# Mutations in a minibinder against a peptidase A2 domain-containing protein

The target is a peptidase A2 domain-containing protein from the TACK group.

Target sequence: MGHVFVSIRFRGRDEFVMERVLVDTGASFTVMPLELAKEHFIETPFEVEVRLGDGRTVRAKVFIAEAEIEGRRGPIRILAFSGAMPVIGVDTLETLGLRVDPVTGRIEKTEYYMLFVTATAQSLS

Starting binder sequence: SEIEKYYRKRKRKIPKKHRKDFMDLFADQDRRNAEAKRNAPSRKDLARRVRRIAEYINKKFDKLLAKLRKELDKVDRAEEKAKKAAGL

Folding the sequences together gives this model.
């Protein structure tokens, strides 16, 4: 039991639900396949370079949508490139006030924890 | 078809017209959250402020989405009219 999955509703150019999307707390931003993002999300003028696990670098386009998980909703940034595996990143969890419980591997609601954990991590560097 | 290609191109341009509004909303959210982080006297108060900010931002985002979707719907209707006129 090492993987956490969620159902997520996106609202952008239209609305749709994805089931069983992997939550990756090592990913800063939510990632989606490019063609899905072009169809459903709101494109921004921004691109970023993403280094893949095999050492290759790809240019990801930045998109915007509203995400809803467990009744919590808010606007998020989404990175998209061809062949990407869908994952939910930390930016989405923080925006929605959610965290992964490290013991149970489940999504939990939080309103306090995320804001103060970031400050503590910054003081260590 | 050429009709479908034409209207697909036009639909791609509509989100570009609205980009600034969405980016300004993200900037507004970031600014408000930073202010709450500076000014909140406790973790409970900070969480309450951030939740209120999220509710405010979500309402504004809903309005921007509705505006965007209305423009996309207009293109869809124009495409259907063009197809009908061409016998498709």
């Amino acid at each position: 039991m090492g993987h956490v999955f969620v159902s997520i509703r996106f609202r952008g150019r239209d609305e749709f639900v994805m089931e069983r999307v992997l939550v990756d707390t090592g990913a800063s931003f939510t990632v989606m396949p490019l063609e899905l993002a072009k169809e459903h999300f709101i494109e921004t003028p921004f691109e970023v370079e993403v280094r893949l696990g095999d050492g290759r670098t790809v240019r990801a386009k930045v998109f915007i949508a509203e995400a809803e998980i467990e009744g919590r909703r808010g606007p998020i940034r989404i990175l998209a490139f061809s062949g990407a595996m869908p994952v939910i990143g930390v930016d989405t969890l923080e925006t929605l006030g959610l965290r992964v419980d490290p013991v149970t591997g489940r999504i939990e609601k939080t309103e306090y924890y995320m804001l103060f954990v970031t400050a503590t991590a910054q003081s260590l560097s | 078809s050429e009709i479908e290609k034409y209207y697909r191109k036009r639909k791609r341009k509509i989100p570009k017209k609205h980009r600034k509004d969405f980016m300004d909303l993200f900037a507004d959210q970031d600014r408000r959250n930073a202010e709450a982080k500076r000014n909140a006297p406790s973790r409970k108060d900070l969480a309450r402020r951030v939740r209120r900010i999220a509710e405010y931002i979500n309402k504004k985002f809903d309005k921007l989405l509705a505006k965007l979707r209305k423009e996309l719907d207009k293109v869809d209707r124009a495409e259907e009219k063009a197809k009908k006129a061409a016998g498709l």

All structures and outcomes here are computed predictions, and none has been checked by experiment.

## Trial 1: F26D/R43F

In the binder's first helix, F26 rests against target I64, P75, I76 and R77; in its second, R43 grazes target Y112. Changing them to aspartate and phenylalanine is expected to hurt, so the starting design remains the running best. The variant cannot be placed reliably. Putting a charge on a largely nonpolar patch is a plausible cost, though the two mutations are not separated.

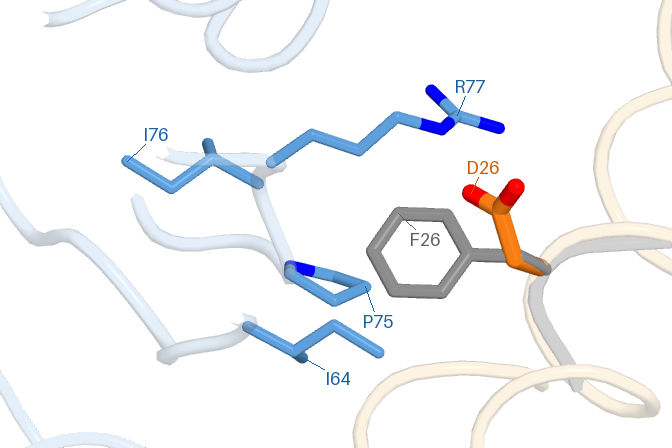
F26D overlaid on the earlier pose, with the old side chain gray, the new one orange, and target I64, P75, I76 and R77 blue. These views use one predicted model apiece and draw its polar contacts as dashes; the text counts only contacts that most of the models share.

## Trial 2: I57V

Binder I57, in helix 2, touches target P75. With valine, predicted binding is weaker, and the mutation is dropped. The pose is uncertain, but a side chain one carbon smaller may reach the proline ring less well.

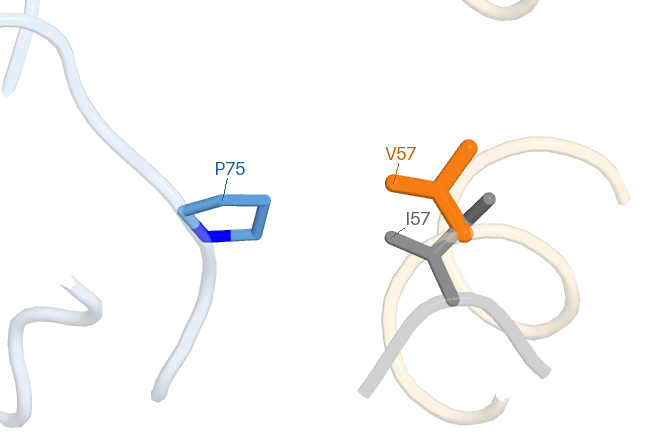
I57V beside target P75.

## Trial 3: L65V

Further along helix 2, L65 lies against target R11 and G12. Valine is predicted to be harmful, so leucine stays. No dependable pose emerges; valine's shorter reach and poorer fit to a helix could both matter.

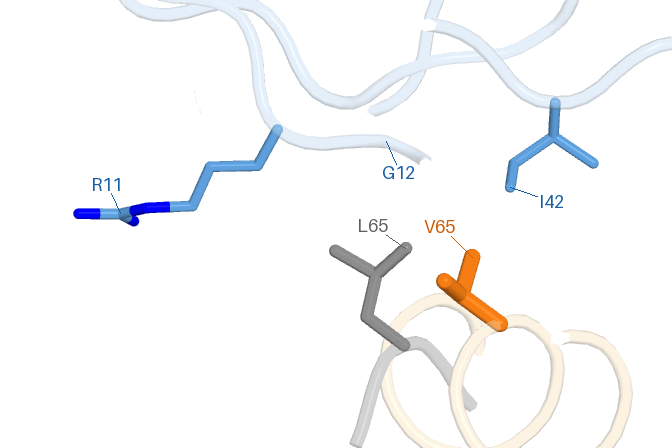
L65V with target R11, G12 and I42.

## Trial 4: N58E

Binder N58, in helix 2, leans on target R73 and hydrogen-bonds to its backbone. Glutamate leaves predicted binding about the same and is not kept. It forms a salt bridge with R73, but loses the backbone bond and sits near the target's negative E66. These effects may cancel.

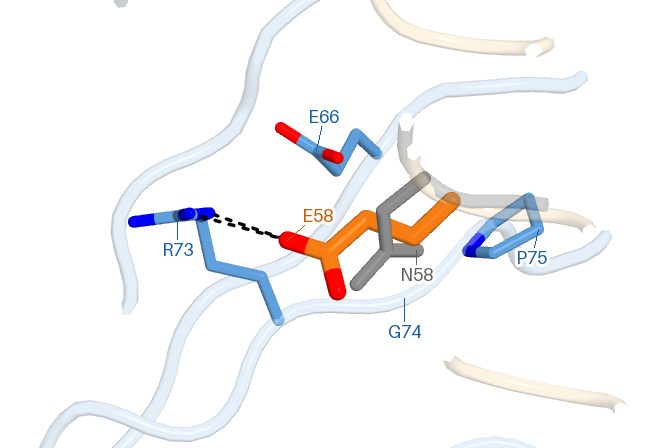
N58E with target E66, R73, G74 and P75.

## Trial 5: R43A/R69M

Two helix 2 arginines change: R43 brushes target Y112, while R69 touches target D14 and hydrogen-bonds to the backbone of G12 and D14. The pair is expected to hurt and is discarded. Its contacts are uncertain. Methionine cannot donate arginine's hydrogen bonds, which may matter, although R43A could also contribute.

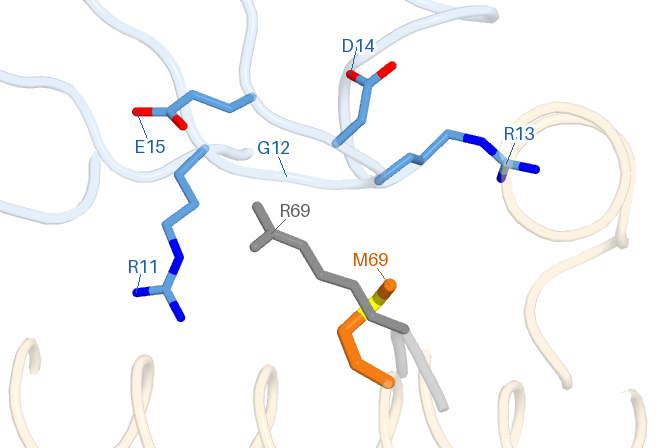
R69M beside target residues R11 through E15.

## Trial 6: L65Q

Glutamine now replaces the binder leucine that covers target R11 and G12. Predicted binding is weaker, with no trustworthy pose, and L65 is retained. Taken with valine, this suggests that the site favors both leucine's reach and its nonpolar character.

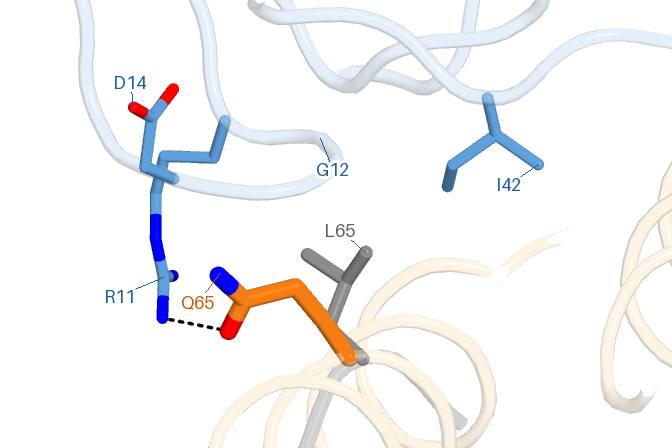
L65Q with target R11, G12, D14 and I42.

## Trial 7: R51K/R69L

In helix 2, R51 sits near the like-charged target R72, and R69 bonds to the target backbone at G12 and D14. Lysine and leucine together are predicted to be harmful and are set aside. The pose is unresolved. Both R69 replacements remove hydrogen-bond donors, a possible shared cause, but neither is made alone.

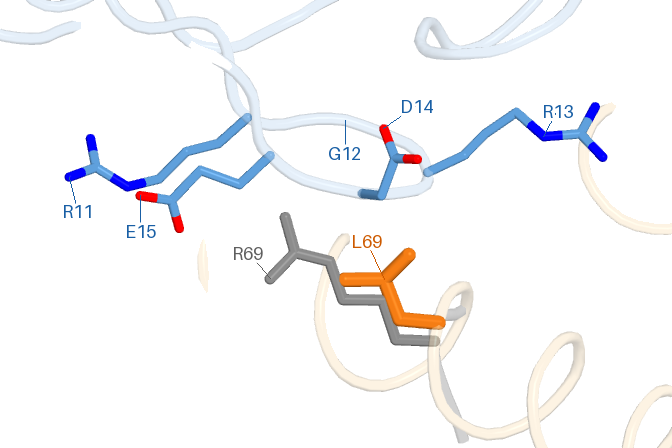
R69L overlaid on the earlier pose, with target residues R11 through E15.

## Trial 8: R19V

Binder R19, in helix 1, hydrogen-bonds to the backbone of target E43 and lies along T44 and P45. Valine is expected to help greatly, and this variant becomes the running best. V19 keeps only the T44 contact, while binder M23 gains one with target L124. A compact side chain may fit this loop at less cost than a long, flexible, charged one, though the contacts alone do not explain so large a gain.

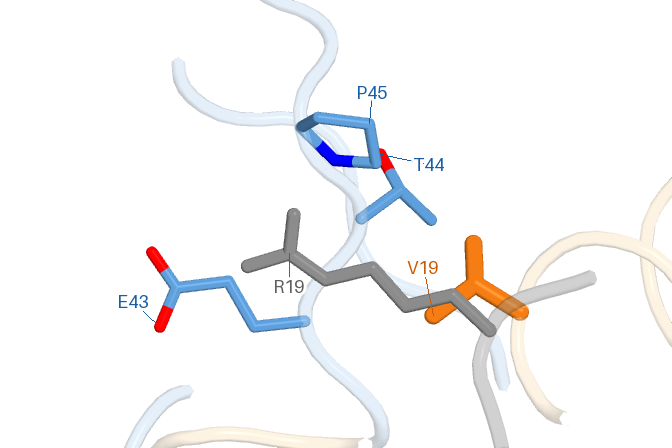
R19V with target E43, T44 and P45.

## Trial 9: F26L

Leucine replaces the binder ring that spans target I64, P75, I76 and R77. The mutation is predicted to be harmless but no improvement, so F26 stays. The pose shifts, leaving L26 touching only P75. Binder K13 and I14 reach target E43, while binder F22 and L68 lose target I42. The new contacts may offset the lost packing.

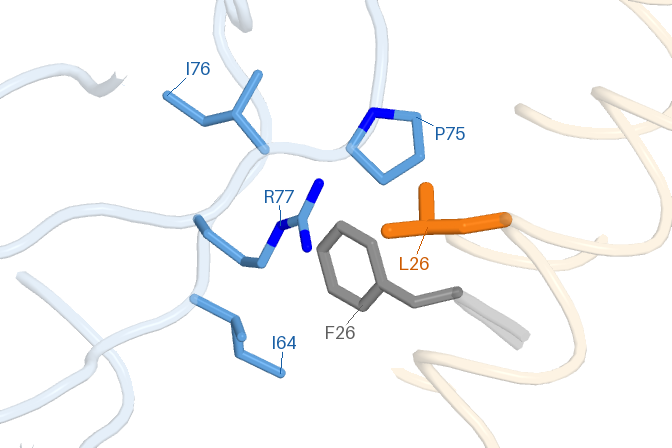
F26L with target I64, P75, I76 and R77.

## Trial 10: K11S/R43Y

Binder K11, in helix 1, hydrogen-bonds through its backbone to target R13, and binder R43 now rests on target Y112. With serine and tyrosine, predicted binding is much weaker, and neither is kept. S11 preserves the backbone bond, Y43 only skims target E111 and Y112, and binder M23 loses target L124. Looser packing may contribute, but these modest changes do not account for the size of the loss.

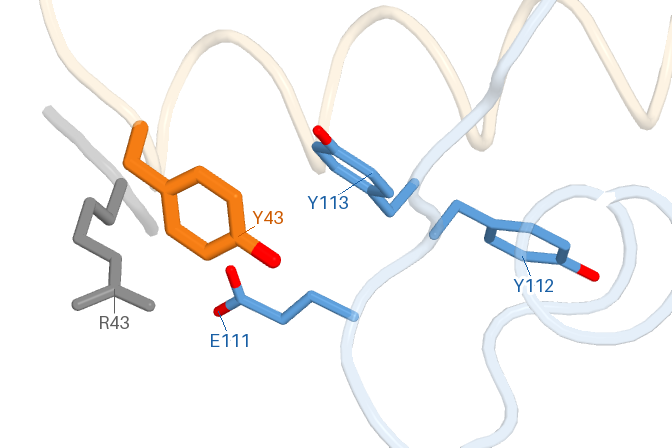
R43Y with target E111, Y112 and Y113.

## Trial 11: F61M

Binder F61, in helix 2, covers I64, A65, E66 and P75 on the target's strands. Methionine is predicted to be helpful and joins R19V in the running best. M61 touches just E66 and P75. Elsewhere, binder N33 and K37 meet target F116 and binder R43 meets target Y113, while binder R69 loses its bonds to target G12 and D14. A flexible side chain may let the helices settle more comfortably than a rigid ring does.

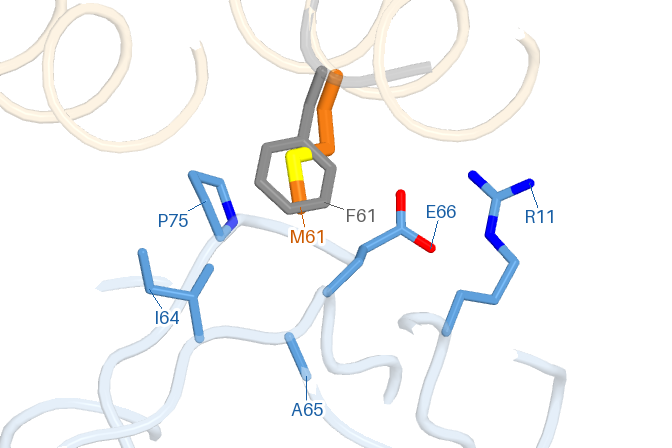
F61M with target R11, I64, A65, E66 and P75.

## Trial 12: F26L

Leucine is tried again, now alongside M61, where F26 still contacts target I64, P75, I76 and R77. Predicted binding is essentially unchanged, and the running best stands. This time L26 keeps all those partners, and binder I14 gains target R13 and I42. A sizeable nonpolar side chain seems sufficient here, aromatic or not.

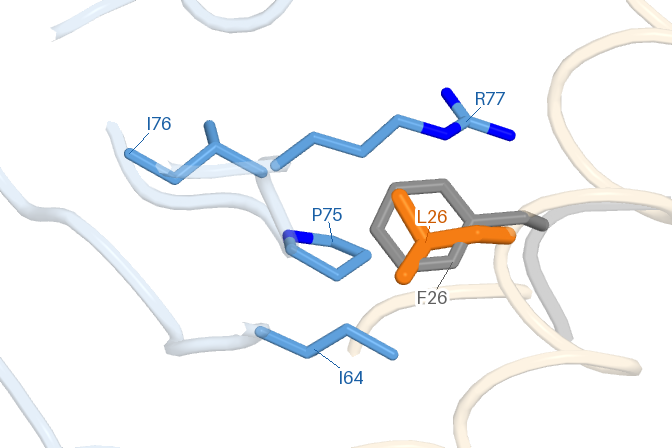
F26L among target I64, P75, I76 and R77.

## Trial 13: A47H

The small A47 of helix 2 sits against target E111 and Y113. Histidine is expected neither to help nor to hurt, so alanine remains. H47 keeps E111 and trades the Y113 contact for a hydrogen bond to the backbone of target Y112, apparently an even exchange.

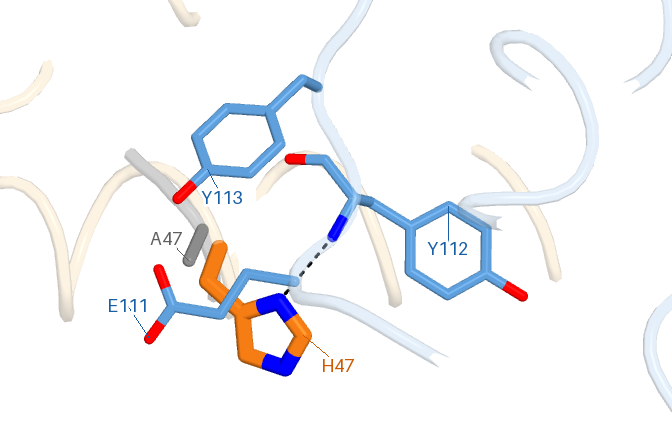
A47H with target E111, Y112 and Y113.

## Trial 14: R12D/P15V

In helix 1, R12 only just reaches target R13, while P15 presses against it. Aspartate and valine make predicted binding stronger, and both enter the running best. D12 forms a salt bridge with R13, V15 touches R13 and target I42, and binder R8 bonds to the backbone of target K38. The reversed charge complements the target's arginine, and removing proline may steady the helix, but either mutation could supply the gain.

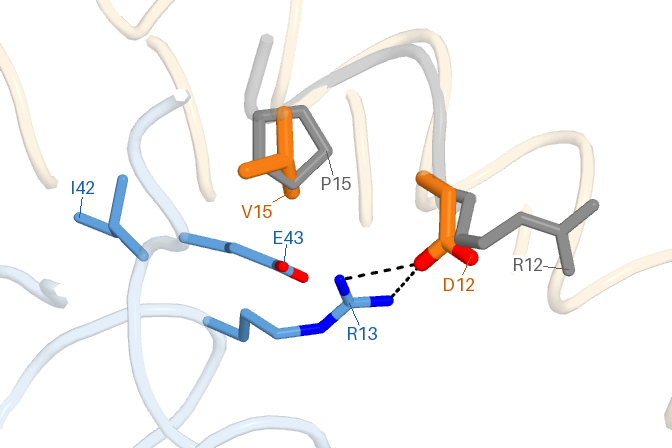
R12D/P15V with target R13, I42 and E43.

## Trial 15: D12I/N58Q

Binder D12 pairs with target R13, and binder N58 bonds to the backbone of target R73. Substituting isoleucine and glutamine is expected to hurt, so the running best is unchanged. Q58 preserves the R73 contacts, whereas I12 has no lasting partner and binder R8 loses its bond to target K38. The missing salt bridge is a likely cause, though glutamine's extra length cannot be excluded.

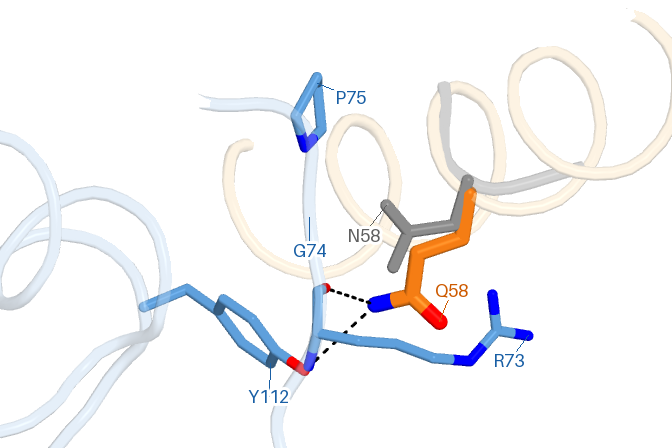
N58Q with target R73, G74, P75 and Y112.

## Trial 16: F22N

Binder F22, in helix 1, nestles against target I42 and I64. Asparagine is predicted to be very harmful and is rejected. The binder adopts a different pose, in which N22 scarcely reaches target P75. A small polar amide probably cannot cover the isoleucines as the ring does.

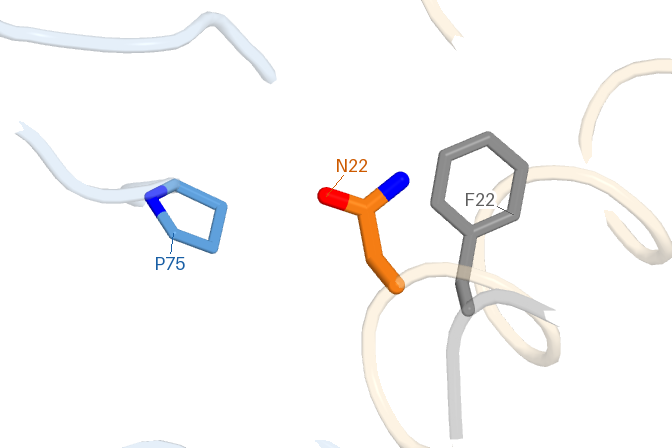
F22N with target P75, the old binder overlaid on the new pose.

## Trial 17: A47W

In the running best, A47 makes only glancing contact with target E111, Y112 and Y113. Tryptophan makes little difference to predicted binding and is not adopted. W47 rests on E111, but binder V50 loses target L115 and binder R51 approaches the positive target R72. As with histidine, added bulk seems to exchange contacts without net benefit.

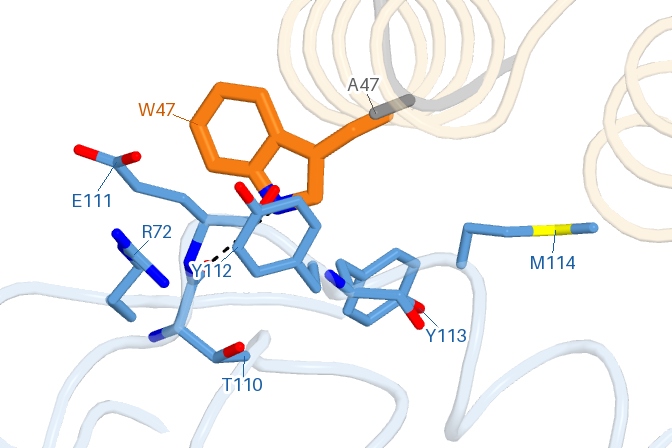
A47W with target R72 and T110 through M114.

## The final design

The overall best carries R12D/P15V/R19V/F61M. Its predicted binding is much stronger than the starting design's, and its interface is modelled with confidence.

Final binder sequence: SEIEKYYRKRKDKIVKKHVKDFMDLFADQDRRNAEAKRNAPSRKDLARRVRRIAEYINKKMDKLLAKLRKELDKVDRAEEKAKKAAGL

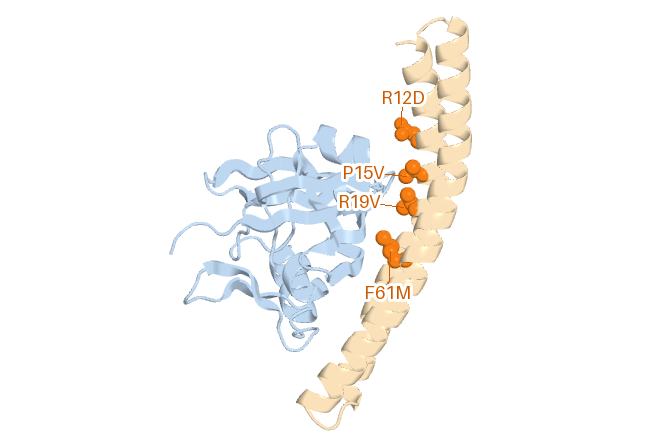
The final complex, with the target pale blue, the binder pale orange and the side chains that differ from the start as orange spheres.

## What this target wants from a binder

The predictions favor a nonpolar core, with binder F22, M23, F26, I57 and M61 covering the target surface around I42, F46, I64 and P75. Position 26 accepts phenylalanine or leucine, and 61 prefers methionine to phenylalanine. Beside this core, a compact valine at 19 suits target T44, and leucine at 65 suits target R11 and G12.

Around the edge, the favored design meets the target's arginines with acidic or polar groups: binder D12 pairs with R13, binder D62 pairs with R11 and R73, and binder N58 bonds to the R73 backbone. D12 is favored together with V15, while D62 is never varied.

The predictions argue against a small polar residue at 22, valine at 57 or 65, and glutamine at 65. Aspartate at 26 and replacement of R43 or R69 also look unfavorable, though that evidence comes only from paired mutations. Extra bulk at 47 is tolerated but brings no predicted gain.